Student: The target is a BON domain-containing protein from Streptosporangiaceae: MSHEAPHHVEDHVASHHDAPHYVAARVQRALAEDERTYELGIRVDIRGDQLFLRGQVEGAERRAQVAAVAAENAPWLTVRNEVTVVEVREPGEEETL

The starting binder is a nanobody: EVQVVESGGGLVQPGGSLRLSCAASGFSSSSKILSIGWYRQAPGNQHERVAIIFLSGVTWYPDSVKGRFTISRDNAKNTGYLQMNSLKSEDTAVYYCATNDSSSVDLDRAYWGQGTQVTVSS

In silico complex, binder last:
Amino acid sequence: MSHEAPHHVEDHVASHHDAPHYVAARVQRALAEDERTYELGIRVDIRGDQLFLRGQVEGAERRAQVAAVAAENAPWLTVRNEVTVVEVREPGEEETL
Amino acid sequence: EVQVVESGGGLVQPGGSLRLSCAASGFSSSSKILSIGWYRQAPGNQHERVAIIFLSGVTWYPDSVKGRFTISRDNAKNTGYLQMNSLKSEDTAVYYCATNDSSSVDLDRAYWGQGTQVTVSS
């Protein structure tokens, strides 16, 4: 009796047949785990055929990568990138004159 | 100026094949094309996405074309390709290529070509 076997790696990959909440959770996990982003605080909301990204990141390049990772993990959706860029200054990074 | 130009459309019998090309140019030297997508529209219908490929190599197809269409890209040429096999009459449409780079993703818009006609008729 071998046919409940794990031949379903695809069962763990989000698809356009999955419920929006499952897809959003999958995208949030991808954003946390992908080397391009490592972002835990991005909120993902799916409405119709659109995927909204909200939150804050450091730098415009990171903002673009968040959208790219999300799009790759839900490629049937249109990504709306509402993530904002914030500048974080470290102590001593800007020497005062 | 950004330009996207489709080519390779034509008339073909059912069961036949066509290969579409999407040449993109005019992006800044610092930009990379993050995705190339193919869309189709038959008269009276809305646009339907039929393939997309990302810079990473990730692809997607709707069920209506999966297994028959294959998208690919040549990053050195900024060109995408759509291989369409086992064509059916319902594949008759104008096919459009759309591209995104970092700036277009940030502005929530894509660059579109003017389309190439594909007609599948016996």

How does it sit, numbering each chain sequentially?

Tutor: Structures and binding outcomes here are all predictions from a modeled interface, not measurements. In CDR2, F54 lies against target A71, E72 and P75, S56 and V58 meet target E72, and W60 covers target P75 and W76. Framework R49 hydrogen-bonds to the target's P75 backbone. In CDR3, D106 reaches target R63, and D108 target R80 and N81.

Student: With that as the baseline, the first trial changes the binder's ring over target A71, E72 and P75. Is F54→Y a stronger or weaker binder?

Tutor: Weaker, by prediction. Tyrosine keeps those neighbors, but the pose shifts and CDR3 loses packing against target R63 and R80. The added hydroxyl may be hard to accommodate.

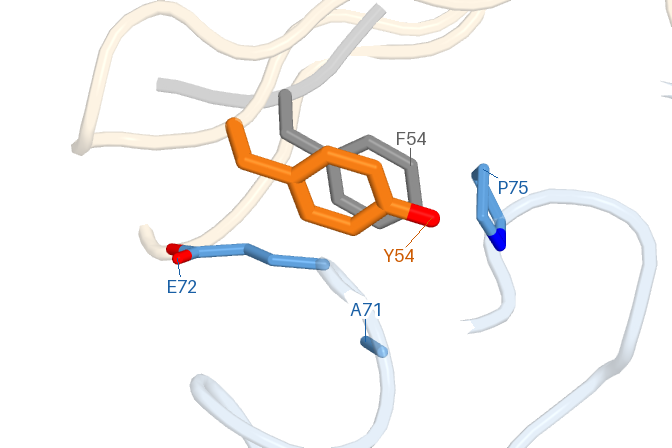
F54→Y beside target A71, E72 and P75, with the old side chain gray, the new one orange and target residues blue. The close-ups each come from a single predicted structure, whose polar contacts are dashed; the text counts only contacts that most of the models share.

Student: S56 hydrogen-bonds to target E72, and D106 salt-bridges target R63. With S56→H/D106→Q, is the complex more or less stable?

Tutor: Less stable in the model. Histidine meets target R36, while glutamine touches target A60 and makes a backbone hydrogen bond with R63. Losing either original polar pairing could be responsible.

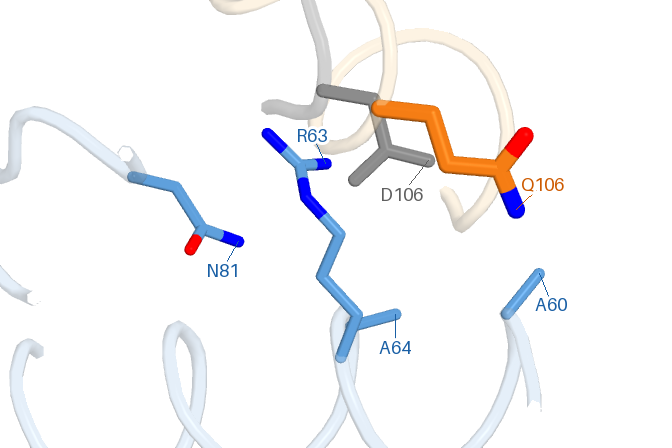
D106→Q with target A60, R63, A64 and N81.

Student: S56→R/V105→Q replaces that serine and a CDR3 valine grazing target A67 and N81. True or false: binding weakens.

Tutor: False; predicted binding barely shifts, and the baseline stays. Arginine salt-bridges target D34 but approaches the positive R36, so attraction and repulsion may cancel. Glutamine only skims the target.

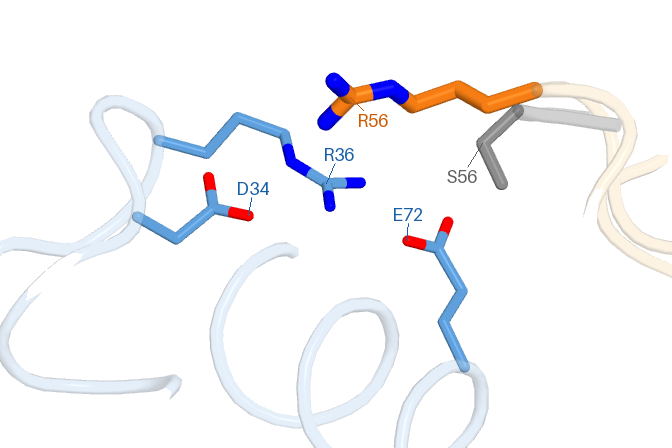
S56→R with target D34, R36 and E72.

Student: F54→W/D108→S changes the ring on target A71, E72 and P75 and the aspartate on target R80 and N81. Does binding suffer?

Tutor: Yes, predicted binding suffers badly, and no reliable pose emerges. Tryptophan may be too bulky, but the two effects cannot be separated.

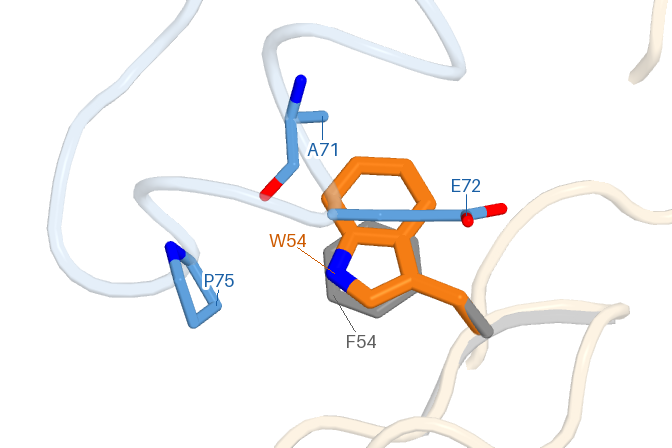
F54→W laid onto the baseline pose, near target A71, E72 and P75.

Student: V105→A/D108→P replaces the lightly touching valine and that same aspartate. Stronger or weaker?

Tutor: Far weaker, as modeled, with no dependable pose to inspect. Proline restricts the backbone and might distort CDR3.

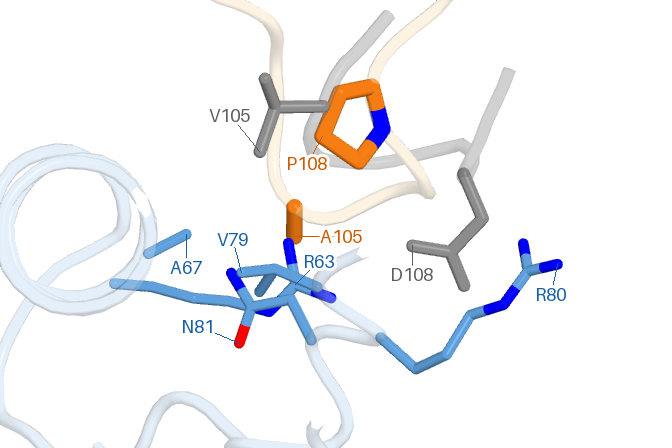
V105→A/D108→P laid onto the baseline pose, near target R63, A67, R80 and N81.

Student: With D108→Y alone, at the contact with target R80 and N81, is the complex more or less stable?

Tutor: About equally stable, by prediction, so it is not kept. Tyrosine rests on target T78, perhaps offsetting binder D106's lost salt bridge to target R63. Aspartate is apparently replaceable at 108.

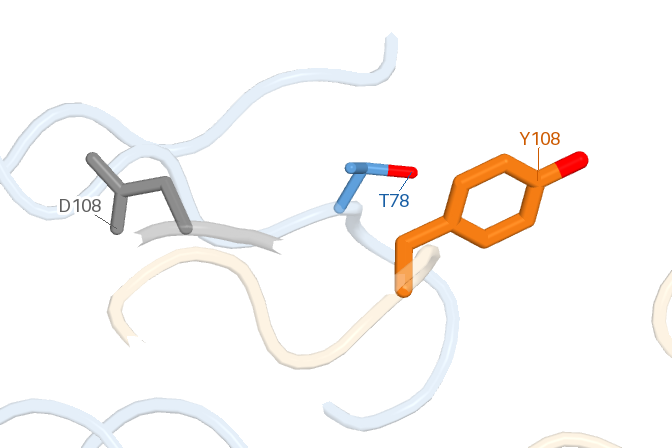
D108→Y beside target T78, with the old binder laid onto the new pose.

Student: CDR3's S102 just brushes target A64. True or false: S102→L weakens binding.

Tutor: False, predicted binding strengthens, and this becomes the baseline. Leucine reaches target A68. Small helix alanines leave a shallow nonpolar surface that probably suits a longer hydrophobic side chain.

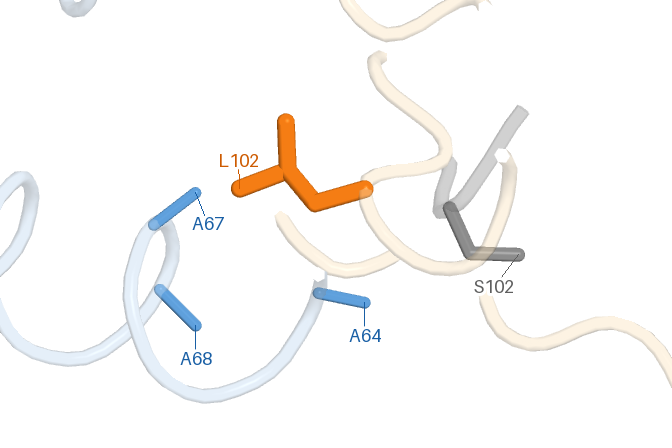
S102→L with target A64, A67 and A68.

Student: CDR3's R109 has no lasting target contact. Does binding suffer with R109→P?

Tutor: Yes, in the model. Proline makes no lasting contact either, and framework D63 loses a hydrogen bond to target H17. The effect seems indirect, perhaps through loop shape.

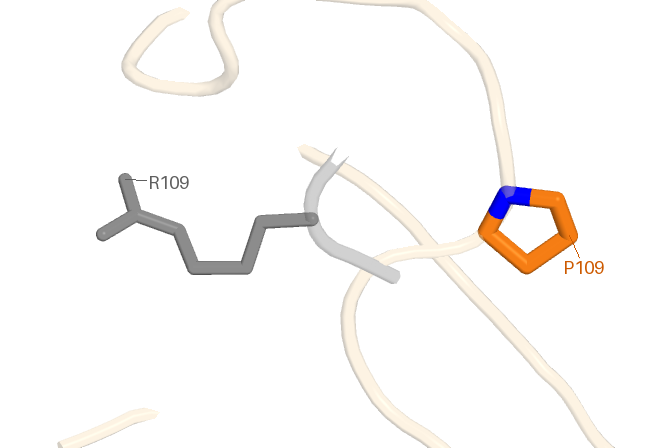
R109→P, with the old binder laid onto the new pose and no target residue close enough to draw.

Student: F54 still covers target A71, E72 and P75, and D108 now salt-bridges target R80. Is F54→V/D108→P stronger or weaker?

Tutor: Predicted weaker. The binder sits differently, with valine on target E33 and Y38 and proline on target H21 and A25, suggesting that the original site no longer holds it well.

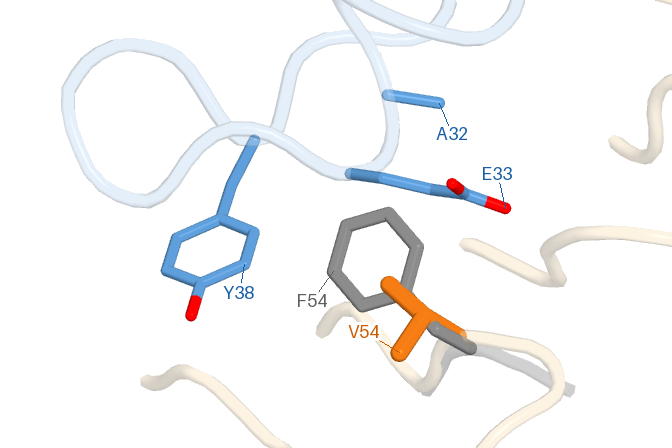
F54→V near target A32, E33 and Y38, with the old binder laid onto the new pose.

Student: F54→Y returns at the same contacts, now alongside binder L102. More or less stable?

Tutor: Again less stable, as computed. Tyrosine keeps the packing and adds a hydrogen bond to the target's A71 backbone, so the contacts don't explain the loss.

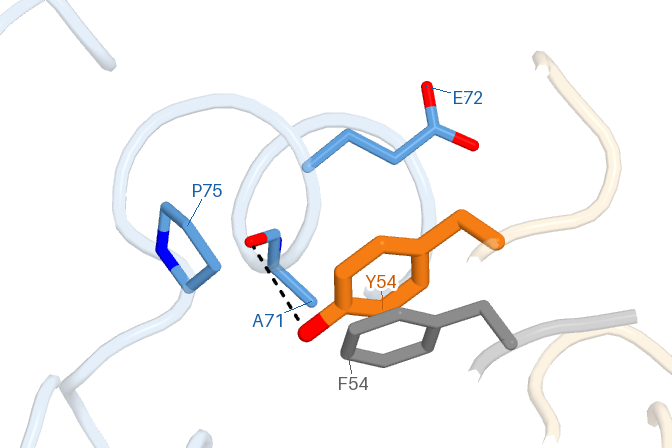
F54→Y with target A71, E72 and P75.

Student: F54→L/S103→F changes that ring and a CDR3 serine grazing target E61 and A64. True or false: binding weakens.

Tutor: False, it is predicted stronger, and both enter the baseline. Leucine keeps target A71 and E72, while binder V58 picks up P75 and binder R49 bonds to target T78. Phenylalanine lies against target E61 and A64, with a backbone hydrogen bond to R63. Fuller helix coverage may help, though neither substitution is isolated.

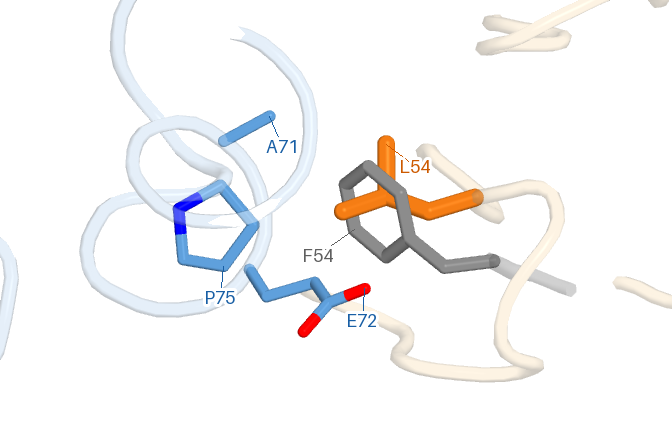
F54→L with target A71, E72 and P75.

Student: In CDR2, T59 hardly reaches target P75, while W60 covers target H16, P75 and W76 and hydrogen-bonds to H16. Does binding suffer with T59→V/W60→L?

Tutor: Yes, severely in the prediction, leaving no trustworthy pose. Losing tryptophan's broad ring is a plausible cause, though valine may contribute.

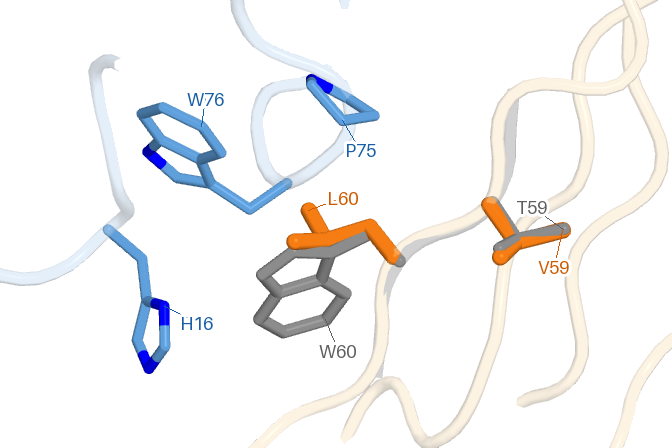
T59→V/W60→L laid onto the baseline pose, near target H16, P75 and W76.

Student: CDR1's L34 rests on target A68. Is L34→F stronger or weaker?

Tutor: Stronger, as modeled, and it joins the baseline. The ring spans target A68 and A71, about one helical turn apart, probably covering more of the nonpolar face.

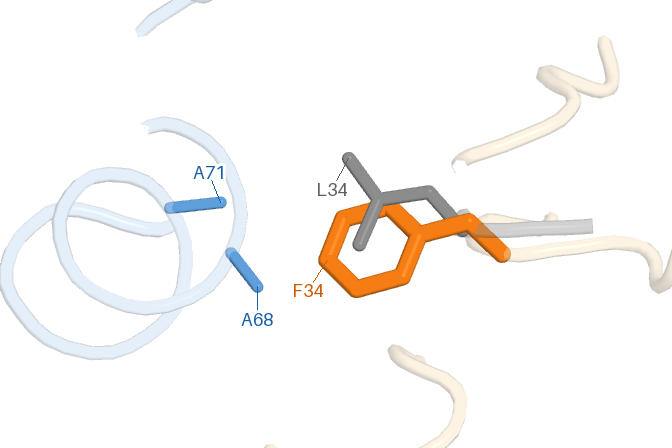
L34→F with target A68 and A71.

Student: CDR2's I52 touches target P75, and F103 now touches target A64. With I52→F/F103→H, is the complex more or less stable?

Tutor: Much less stable, by prediction. Both contacts persist and histidine hydrogen-bonds to target E61, but binder R49 loses target T78. Crowding at 52 or polarity at 103 might matter; the contacts hardly explain so large a drop.

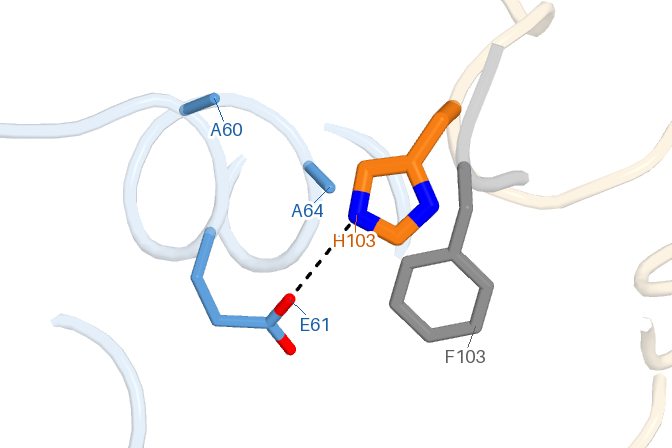
F103→H with target A60, E61 and A64.

Student: F34 covers target A68 and A71, and L102 target A64 and A68. True or false: F34→L/L102→K weakens binding.

Tutor: True, predicted binding falls sharply, with no convincing pose. This undoes the gain at 34 and probably puts a charge against alanines that cannot compensate it.

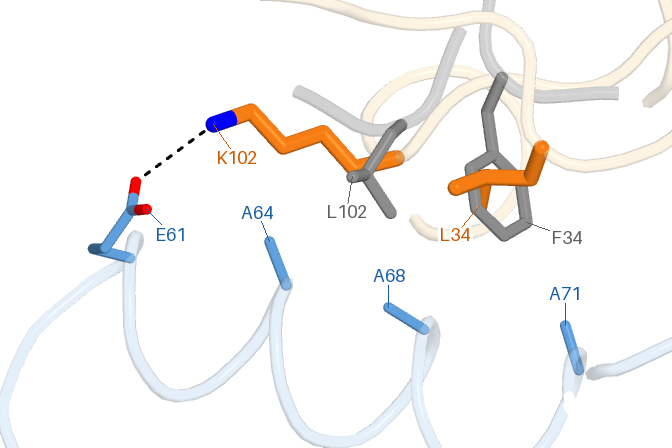
F34→L/L102→K with target E61, A64, A68 and A71.

Student: F34→T/L107→F replaces the same ring and a CDR3 leucine on target A67. Does binding suffer?

Tutor: Yes, greatly, in the model. F107 meets target T78 and R80 and pairs backbones with V79, but threonine has no stable contact and binder R49 loses target T78. The new strand contacts apparently cannot replace the helix packing.

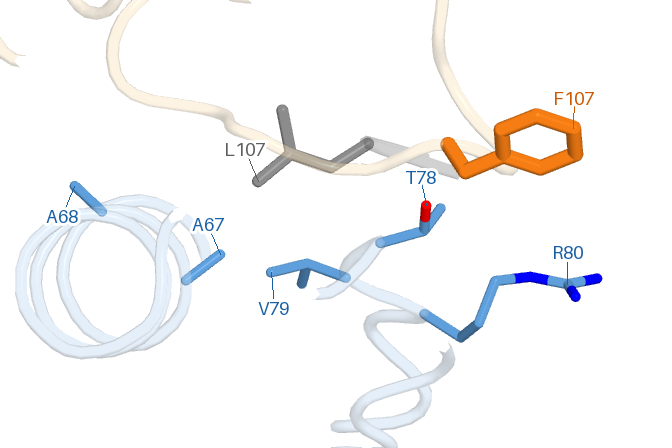
L107→F with target A67, A68, T78, V79 and R80.

Student: W60 hydrogen-bonds to target H16 and also covers P75 and W76. Is W60→Y stronger or weaker?

Tutor: Predicted weaker. Tyrosine touches all three but lacks the hydrogen bond, suggesting that tryptophan's ring NH, or its larger surface, matters.

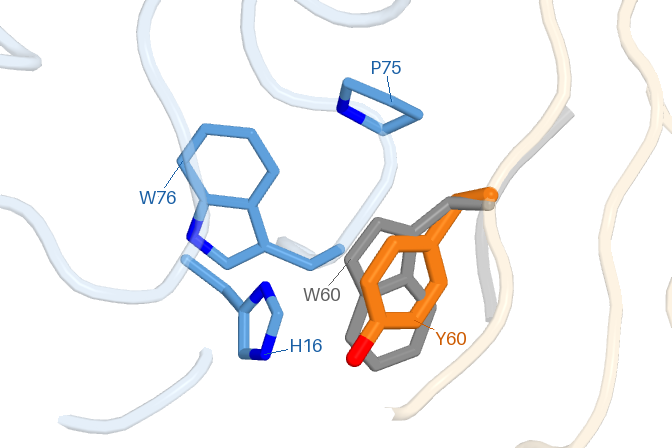
W60→Y with target H16, P75 and W76.

Student: In CDR2, I52 rests on target P75 and Y61 skims target H16. With I52→H/Y61→T, is the complex more or less stable?

Tutor: Far less stable, as computed. Histidine hydrogen-bonds to the P75 backbone, threonine makes no lasting contact, and binder D108 loses packing against target R80. Trading nonpolar packing for a polar bond may be costly, or Y61 may support the binder's own structure.

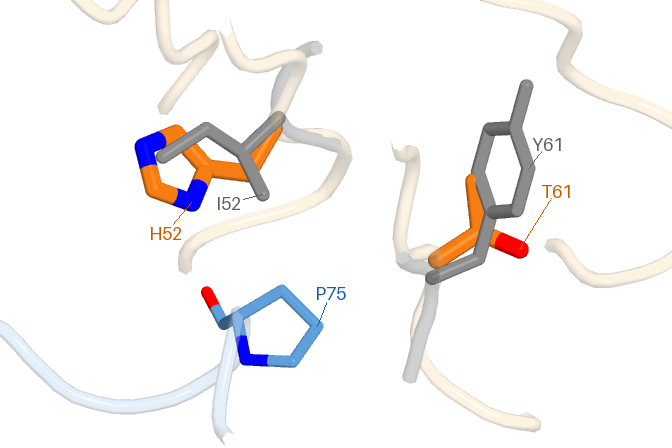
I52→H/Y61→T with target P75.

Student: Which design is best overall?

Tutor: The one carrying L34→F/F54→L/S102→L/S103→F, predicted to bind far better than the start, with a confidently modeled interface: EVQVVESGGGLVQPGGSLRLSCAASGFSSSSKIFSIGWYRQAPGNQHERVAIILLSGVTWYPDSVKGRFTISRDNAKNTGYLQMNSLKSEDTAVYYCATNDLFSVDLDRAYWGQGTQVTVSS

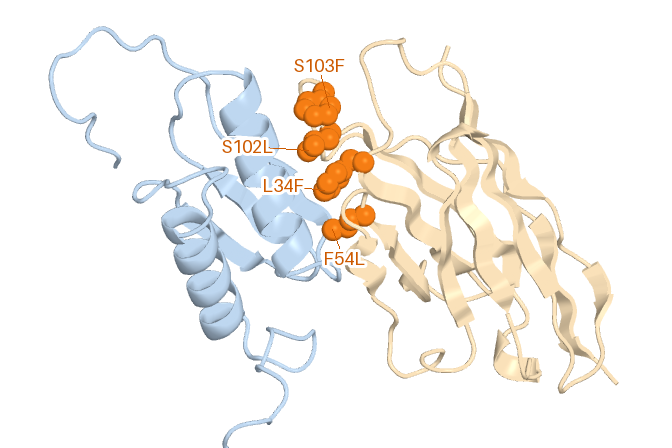
The final complex, target pale blue and binder pale orange, with side chains that differ from the start as orange spheres.

Student: What does this target want from a binder?

Tutor: The predictions favor hydrophobic cover for the target's helix alanines, A64, A67, A68 and A71, supplied by binder F34, L54, L102, F103 and L107. Around target P75, they favor aliphatic I52 and V58 and the broad ring of W60, which also bonds to target H16. Polar contacts complete the interface: binder R49 with target T78 and nearby backbone, binder D63 with target H17, and binder D108 with target R80.

They disfavor tyrosine at binder 54 or 60 and proline at 109. Less certainly, since these substitutions come in pairs, they disfavor proline at 108, bulkier residues at 52 or 54, leucine at 60, and polar or charged side chains over the alanines.